Biochemist: The target is an ArpU family transcriptional regulator from Bacillaceae.

Its sequence is: MSIELKLPEIDKKQTRLKVEEVIETYRLYLLTIPEERLPKITATYSLVPPANTNSFYSATEDLAIKAVDEERKRVRFVEWFTKAINRLAPKEREALYLRYLDEEELFDYEVYNSLGMSESYYHQKFKPRLLLKLAMALNIAIYKDME

The starting minibinder is: PSKEEAKEMAKDILRELMNMHPDSPAMQFAIKDLIALIDADAPRKDLLKQIFMFKYFFEDQLEEDADDLDEEDREEAIELVKEFFSTLKEYLDQ

This is the structural model for those sequences.
Amino acid sequence: MSIELKLPEIDKKQTRLKVEEVIETYRLYLLTIPEERLPKITATYSLVPPANTNSFYSATEDLAIKAVDEERKRVRFVEWFTKAINRLAPKEREALYLRYLDEEELFDYEVYNSLGMSESYYHQKFKPRLLLKLAMALNIAIYKDME
Amino acid sequence: PSKEEAKEMAKDILRELMNMHPDSPAMQFAIKDLIALIDADAPRKDLLKQIFMFKYFFEDQLEEDADDLDEEDREEAIELVKEFFSTLKEYLDQ
């Protein structure tokens, strides 16, 4: 007699809604962060080398510190999402880009025609699998009745 | 086998599976994350989620490999995953 390993069941509808929300956030961040500042934010240094510590602070300096903190959060989000994209197969990454991330977001029919897939395969298997794999890679999948 | 022996056996099988898929980022990351959770004796709930992700990515990799990979290699990978689940069950039951 053996004990079966019961795996959790994913709520596919809620997971799809969540992952599409996160994809939109990623797209918006890519549009607002200069490409040359992504992955090199830690290499951005003050224009004036620190020779002596100055104890005076101004409101402008405080705003600059807050702006750097917010940019770091957005860069960390982008790095986190990009890492998840790298877990996808090449066709899946291309479809994700064409459908969601390109400045000209293609319609679904443009995507599956471009990739040489049938409409049925794309809608019934490829795209749902792509979104689910991405949600799991991001650790944002929503599970039914999990203890 | 003891809980520690089952733990090490499960990780060894996962390392072998990782070596069989050097060009699959999905398999590499899923396996590394799973090994880390096993090493940490992660709560059962967290481990089962990661096992589900691993299984999903492995089944997806099998579909991709059906066009490109030697049938013997695919059968070996399937047998290793069966051995992994059996070993993992022994770990979890203790």
């Amino acid at each position: 007699m053996s004990i079966e390993l019961k795996l959790p069941e994913i709520d596919k509808k809620q997971t799809r809604l969540k992952v599409e929300e996160v994809i939109e956030t990623y797209r918006l961040y890519l549009l607002t962060i200069p490409e040359e500042r992504l992955p090199k934010i830690t290499a951005t240094y003050s224009l004036v080398p620190p020779a002596n510590t100055n104890s005076f602070y101004s409101a402008t300096e405080d705003l600059a510190i807050k702006a750097v903190d917010e940019e770091r959060k957005r860069v960390r989000f982008v790095e986190w999402f990009t890492k998840a994209i790298n877990r996808l197969a090449p066709k899946e990454r291309e479809a994700l880009y064409l459908r969601y991330l390109d400045e000209e977001e293609l319609f679904d029919y443009e995507v599956y025609n471009s990739l040489g897939m049938s409409e049925s395969y794309y809608h019934q298997k490829f795209k749902p699998r792509l979104l689910l794999k991405l949600a799991m890679a991001l650790n944002i999948a929503i599970y039914k009745d999990m203890e | 086998p003891s809980k520690e022996e089952a733990k090490e056996m499960a990780k060894d099988i996962l390392r072998e599976l990782m070596n069989m898929h050097p060009d699959s980022p999905a398999m590499q990351f899923a396996i590394k994350d799973l090994i880390a959770l096993i090493d940490a004796d992660a709560p059962r709930k967290d481990l089962l989620k990661q096992i589900f992700m691993f299984k999903y990515f492995f089944e997806d990799q099998l579909e991709e490999d059906a066009d490109d990979l030697d049938e013997e290699d695919r059968e070996e990978a399937i047998e290793l995953v069966k051995e992994f689940f059996s070993t993992l069950k022994e770990y979890l039951d203790q």

Structural biologist: Every structure and outcome here is a computed prediction, untested by experiment.

Biochemist: What does Tyr56Gln, in the binder's helix 3, do in the first trial?

Structural biologist: The modelled interaction gets weaker, so the starting design remains the current lead. Tyr56 lies against the target's Leu132, Lys133 and Met136. A flexible, polar amide may suit that largely nonpolar patch poorly, but the variant cannot be placed reliably on the target, so its contacts are unknown.

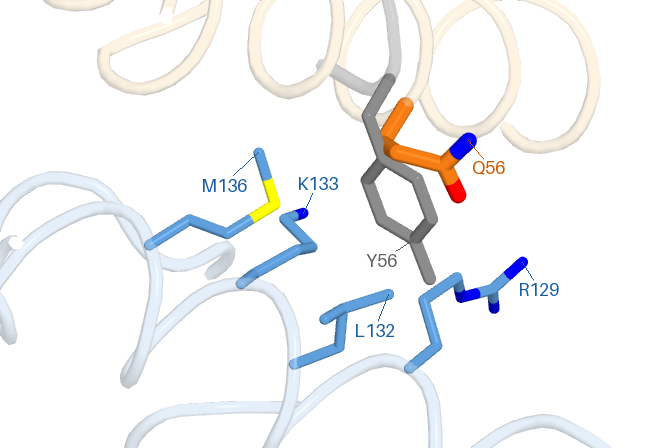
Tyr56Gln, with the old side chain in gray, the new one in orange, and target residues Arg129, Leu132, Lys133 and Met136 in blue. These views use one predicted model apiece and draw its polar contacts as dashes; only those that persist from model to model count as bonds in the text.

Biochemist: How does Pro25Glu fare, in helix 2?

Structural biologist: It brings a predicted gain and joins the current lead. Proline only grazes the target's Asn86 and Arg87, and glutamate grazes just Asn86, so the contacts explain little. A negative charge may suit this arginine-bearing part of the target.

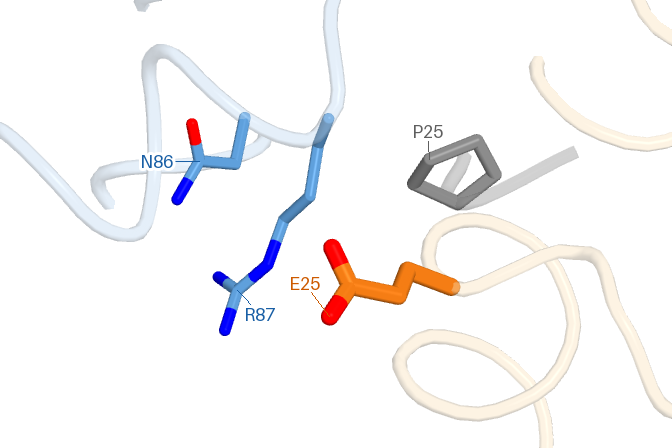
Pro25Glu beside target residues Asn86 and Arg87.

Biochemist: Back in helix 3, what about Tyr56Glu?

Structural biologist: That is a predicted loss, and tyrosine stays. Glutamate trades the ring's contacts with target Leu132, Lys133 and Met136 for a salt bridge to target Lys12. Some contacts appear elsewhere, but the binder's Phe52 and Phe57 both lose hold of target Met136. I infer that the new charge pair cannot make up for the lost nonpolar packing.

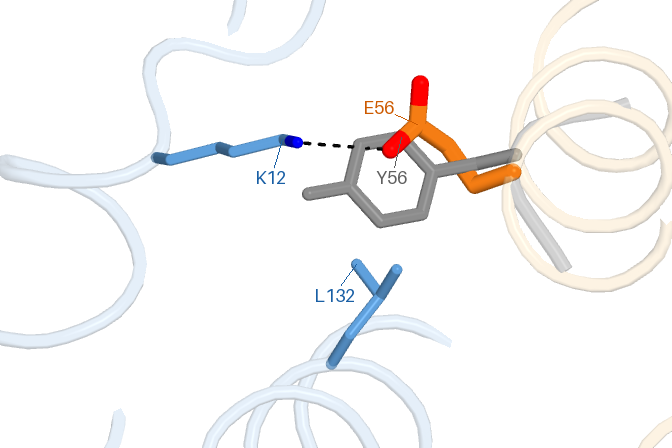
Tyr56Glu with target Lys12 and Leu132, the old binder superimposed on the new pose.

Biochemist: What happens with Leu48Ile, in the same helix?

Structural biologist: The modelled interaction gets much weaker, and the edit is dropped. Leu48 rests against target Met146, whereas the isoleucine variant has no trustworthy placement. Isoleucine is just as large but branches nearer the backbone, which could disturb the local fit, though there are no new contacts to check that against.

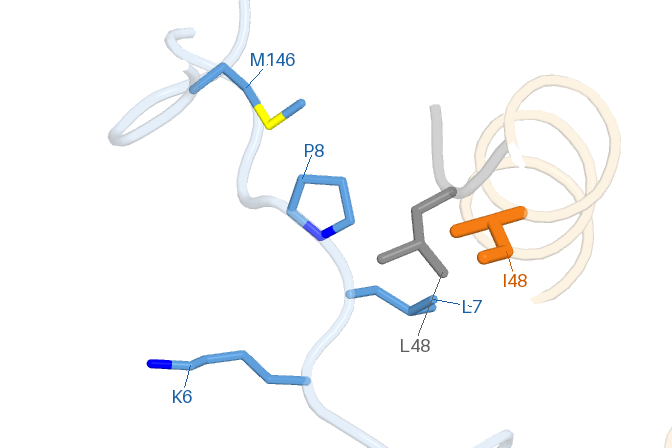
Leu48Ile near target Lys6, Leu7, Pro8 and Met146.

Biochemist: And Phe85Leu, in helix 4?

Structural biologist: The prediction is essentially unchanged, so the current lead keeps Phe85. Either side chain meets target Ile3, which suggests that this contact needs no aromatic ring. Elsewhere, binder Asp60 settles against target Arg129, while binder Glu64 approaches the similarly charged target Glu92.

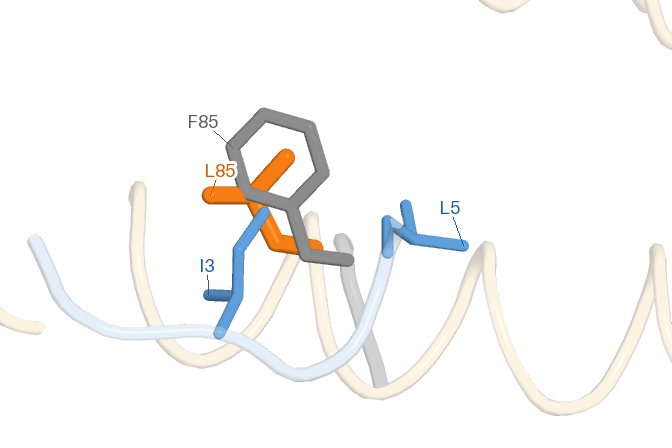
Phe85Leu alongside target Ile3 and Leu5.

Biochemist: What comes of Phe52Leu, in helix 3?

Structural biologist: A large predicted gain, which is carried forward. Phenylalanine contacts the target's Pro8, Ile10, Met136 and Tyr143, and leucine keeps the first three while exchanging Tyr143 for Leu7. The smaller, branched side chain probably fits this hydrophobic patch better and lets its neighbors adjust. Binder Asp33 gains a salt bridge to target Arg87, binder Met53 reaches target Ala137, and binder Tyr56 makes a backbone hydrogen bond to target Arg129, although some packing on target Lys133 and Met136 is lost.

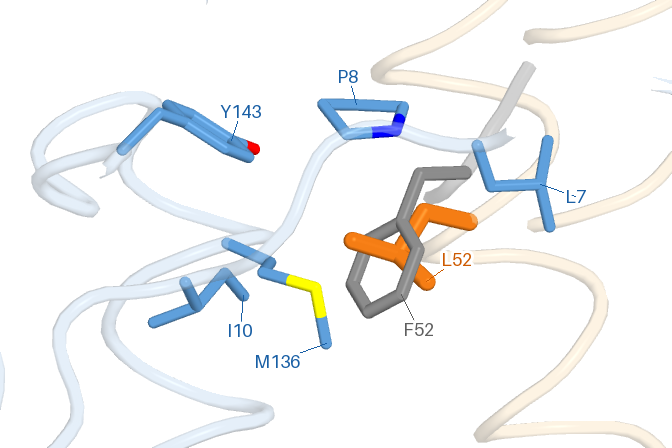
Phe52Leu among target Leu7, Pro8, Ile10, Met136 and Tyr143.

Biochemist: How does Ala26Asp, in helix 2, compare with that design?

Structural biologist: The modelled interaction is far weaker, so alanine stays. Ala26 only brushes target Arg87. Aspartate forms salt bridges with target Arg129 and Lys133, but it also sits near the negative target Glu92, and the binder shifts. Binder Leu52 loses target Met136, and binder Met53 loses target Ala137. The new charge pairs seem to come at the expense of the hydrophobic fit.

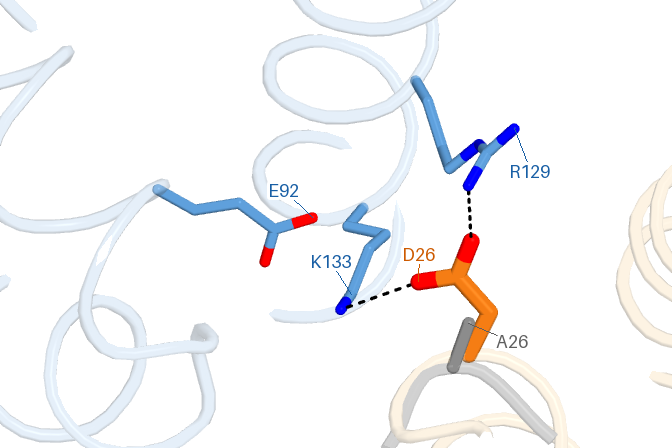
Ala26Asp with target Glu92, Arg129 and Lys133, the old binder overlaid on the new pose.

Biochemist: What is the effect of Asp60Glu, in helix 3?

Structural biologist: It gives a large predicted loss and is not kept. Aspartate pairs with both Arg129 and Lys133 of the target, despite having target Glu92 nearby. Glutamate keeps only the Arg129 bridge, and the binder's Glu59 and Tyr56 lose their polar links to that arginine. Since the charge is the same, the extra methylene probably puts the carboxylate in a poorer position for this network.

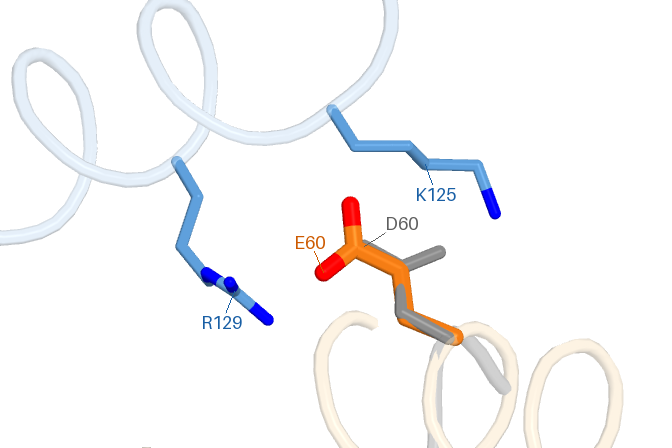
Asp60Glu with target Lys125 and Arg129, the old binder aligned to the new pose.

Biochemist: And Phe57Val, about a turn earlier in that helix?

Structural biologist: The modelled interaction gets much stronger, and Val57 joins Glu25 and Leu52 in the current lead. Phenylalanine presses on target Lys133, which valine hardly reaches. Binder Met53 and Tyr56 now pack against that lysine, and binder Glu63 hydrogen-bonds to target Tyr121, while the contact with target Ala137 and the backbone bond to target Arg129 disappear. Removing the ring plausibly gives the neighbors room to fit.

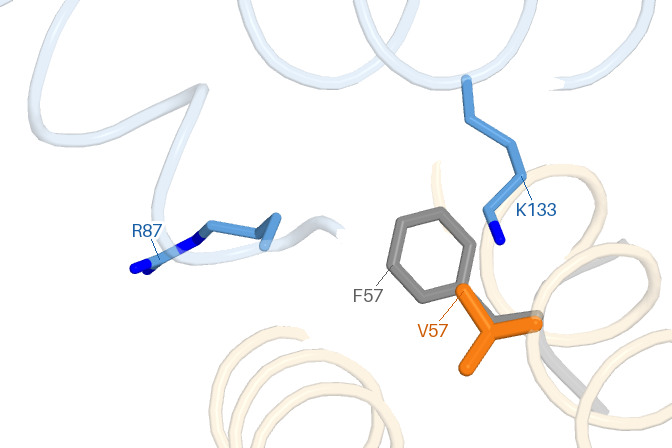
Phe57Val near target Arg87 and Lys133.

Biochemist: What does Phe29Tyr do in helix 2?

Structural biologist: It leaves the prediction about level, and Phe29 is retained. Both rings lie against target Asn86 and Arg87, so the added hydroxyl appears to be tolerated without contributing anything.

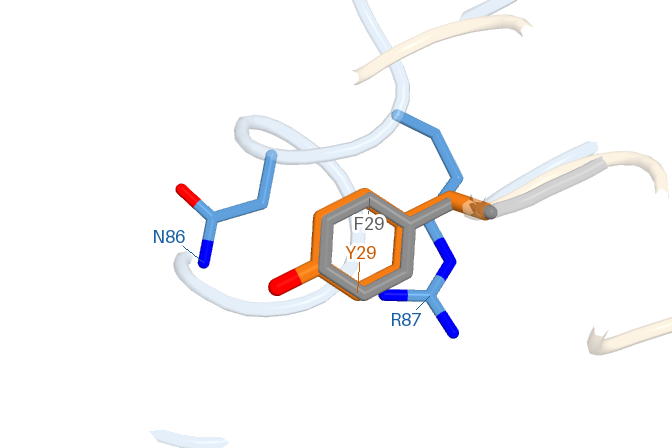
Phe29Tyr next to target Asn86 and Arg87.

Biochemist: How about Tyr56Thr, in helix 3?

Structural biologist: There is no clear predicted gain or loss, so tyrosine stays. Threonine preserves the packing on target Lys133 and Met136 and makes a backbone hydrogen bond to target Arg129, which tyrosine leans against. Binder Glu63 loses target Tyr121. The ring is thus dispensable in this design, perhaps because threonine's methyl group supplies enough nonpolar surface. The glutamine and glutamate edits belong to earlier designs, so they are not directly comparable.

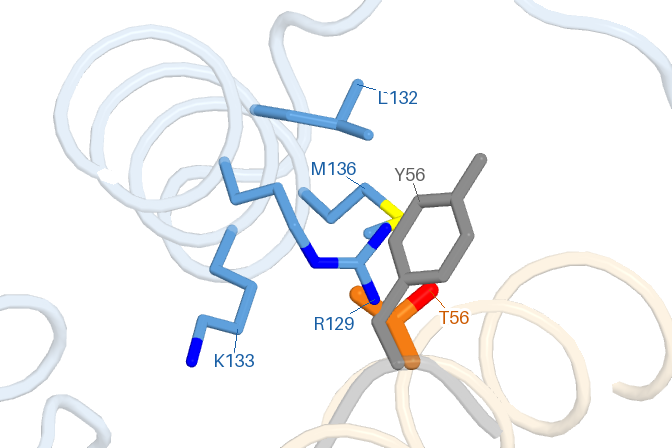
Tyr56Thr with target Arg129, Leu132, Lys133 and Met136.

Biochemist: Lys45Asp reverses a charge in helix 3. What follows?

Structural biologist: The modelled interaction holds steady, and the current lead is unchanged. Lysine touches target Met146, while aspartate finds no lasting partner on the target. That contact apparently matters little.

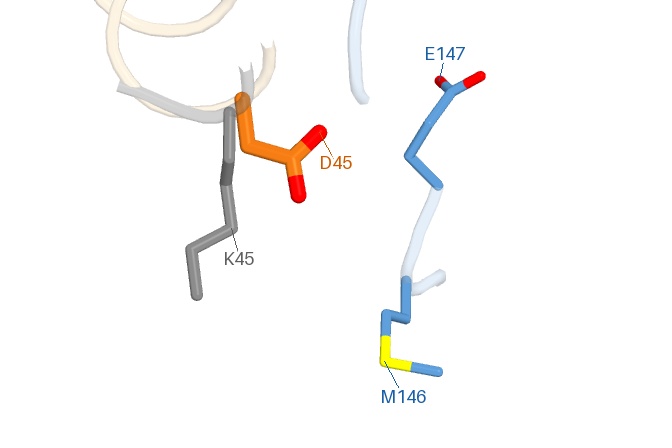
Lys45Asp near target Met146 and Glu147.

Biochemist: What about His21Phe, in a binder loop?

Structural biologist: It makes no appreciable difference to the prediction and is left out. Neither side chain keeps any consistent contact with the target, so the added hydrophobic surface presumably has nothing there to cover.

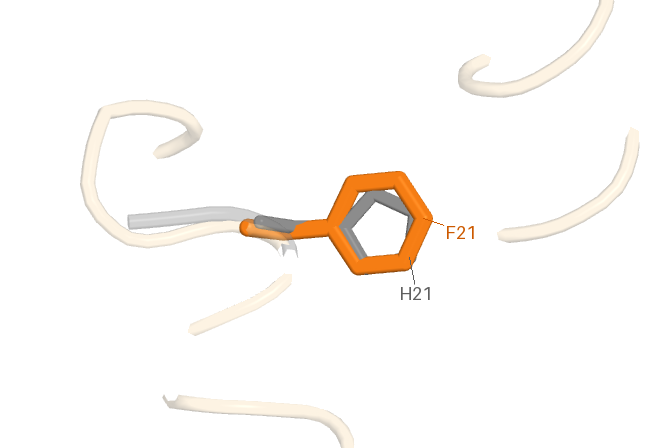
His21Phe, with no target residue near enough to draw.

Biochemist: How does Leu52Tyr turn out, in helix 3?

Structural biologist: The modelled interaction weakens, so leucine stays. Tyrosine meets the same target residues, Leu7, Pro8, Ile10 and Met136, but binder Glu63 loses its hydrogen bond and packing with target Tyr121. Together with the phenylalanine result, this suggests that a bulky ring here seats the helix less well than leucine does.

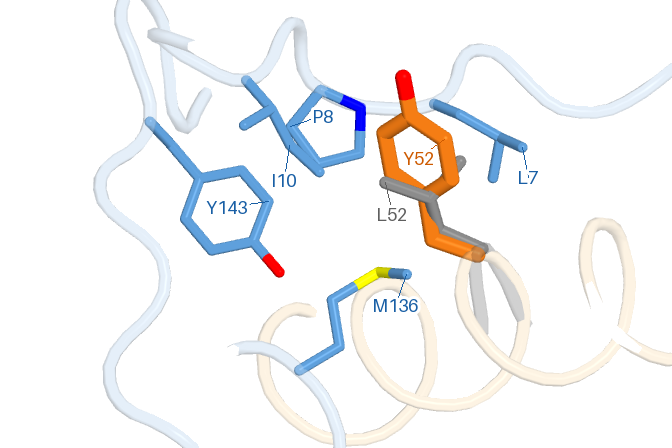
Leu52Tyr among target Leu7, Pro8, Ile10, Met136 and Tyr143.

Biochemist: And Leu88Ala, in helix 4?

Structural biologist: The predicted outcome is about the same, and the current lead keeps Leu88. Leucine and alanine both merely skim target Leu5, so there seems to be little packing to lose by shortening the side chain.

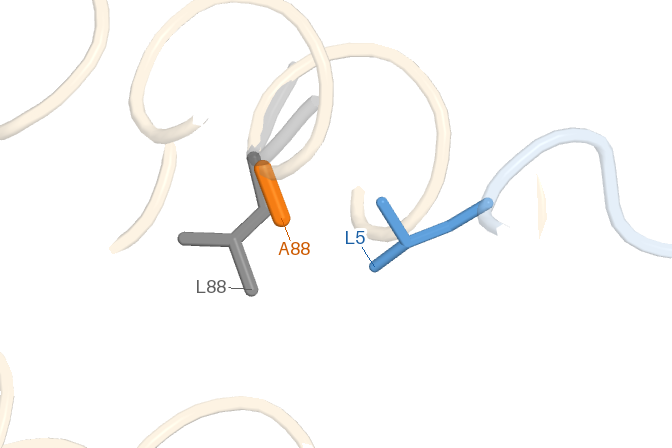
Leu88Ala beside target Leu5.

Biochemist: What does the trial of Lys49Trp, in helix 3, show?

Structural biologist: A large predicted loss, so lysine is retained. Lys49 lies along target Tyr143 and Met146, probably using the hydrocarbon part of its slender side chain. A rigid indole may be too bulky for that space, but the variant's position on the target is too uncertain to tell.

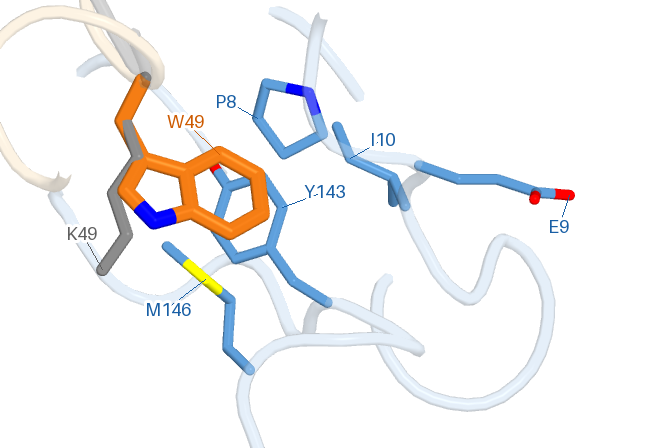
Lys49Trp placed on the earlier design's pose, with target Pro8, Glu9, Ile10, Tyr143 and Met146.

Biochemist: What happens with Asp33Phe, in helix 2?

Structural biologist: The modelled interaction becomes much weaker, and the edit is set aside. Aspartate forms a salt bridge with target Arg87, which phenylalanine scarcely contacts, and binder Phe29 loses target Asn86. Binder Gln50 gains a hydrogen bond to that arginine and binder Leu88 packs against target Leu5, but these apparently cannot replace the charge pair.

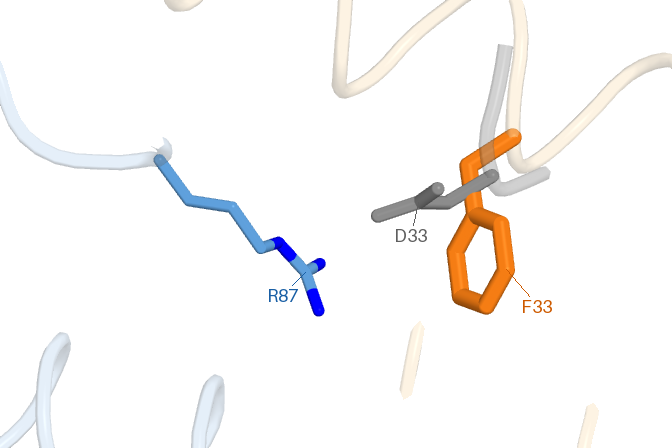
Asp33Phe beside target Arg87.

Biochemist: Which design ranks highest overall?

Structural biologist: The one carrying Pro25Glu, Phe52Leu and Phe57Val. Its modelled interaction is much stronger than the starting design's, and its interface is predicted with confidence.

Its sequence is: PSKEEAKEMAKDILRELMNMHPDSEAMQFAIKDLIALIDADAPRKDLLKQILMFKYVFEDQLEEDADDLDEEDREEAIELVKEFFSTLKEYLDQ

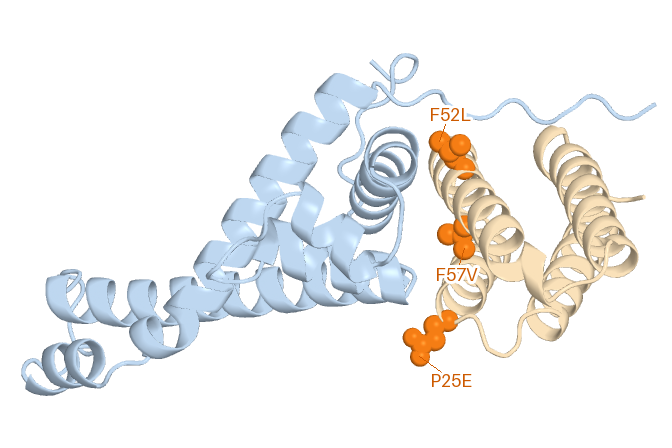
The whole final complex, with the target in pale blue, the binder in pale orange, and side chains that differ from the start as orange spheres.

Biochemist: What does this target want from a binder?

Structural biologist: The predictions favor an interface built on binder helix 3, with a nonpolar stretch followed by an acidic one. In the nonpolar stretch, Leu48, Ile51, Leu52 and Met53 cover the target's loop residues Leu5, Leu7, Pro8 and Ile10 and its helical Met136, while binder Lys49 lies against target Tyr143 and Met146. Shape seems to matter more than bulk, since leucine is preferred to either aromatic residue at binder position 52, and valine to phenylalanine at 57. Position 56 takes tyrosine or threonine, both of which pack against target Lys133 and Met136.

In the acidic stretch, the binder's Glu59, Asp60 and Glu63 meet the target's cluster of Lys125, Arg129 and Lys133, with the shorter aspartate favored at 60. Binder helix 2 adds Phe29 against target Asn86 and Arg87, Asp33 paired with that arginine, and Glu25, which bridges to target Arg93 in the final model.

The predictions argue against aspartate at binder position 26, replacing the acid at 33 with phenylalanine, isoleucine at 48, tryptophan at 49, and glutamine or glutamate at 56. They are indifferent to the edits tried at 21, 29, 45, 85 and 88. Overall, they favor compact hydrophobic packing, with acidic side chains placed where they reach the target's basic residues without disturbing that fit.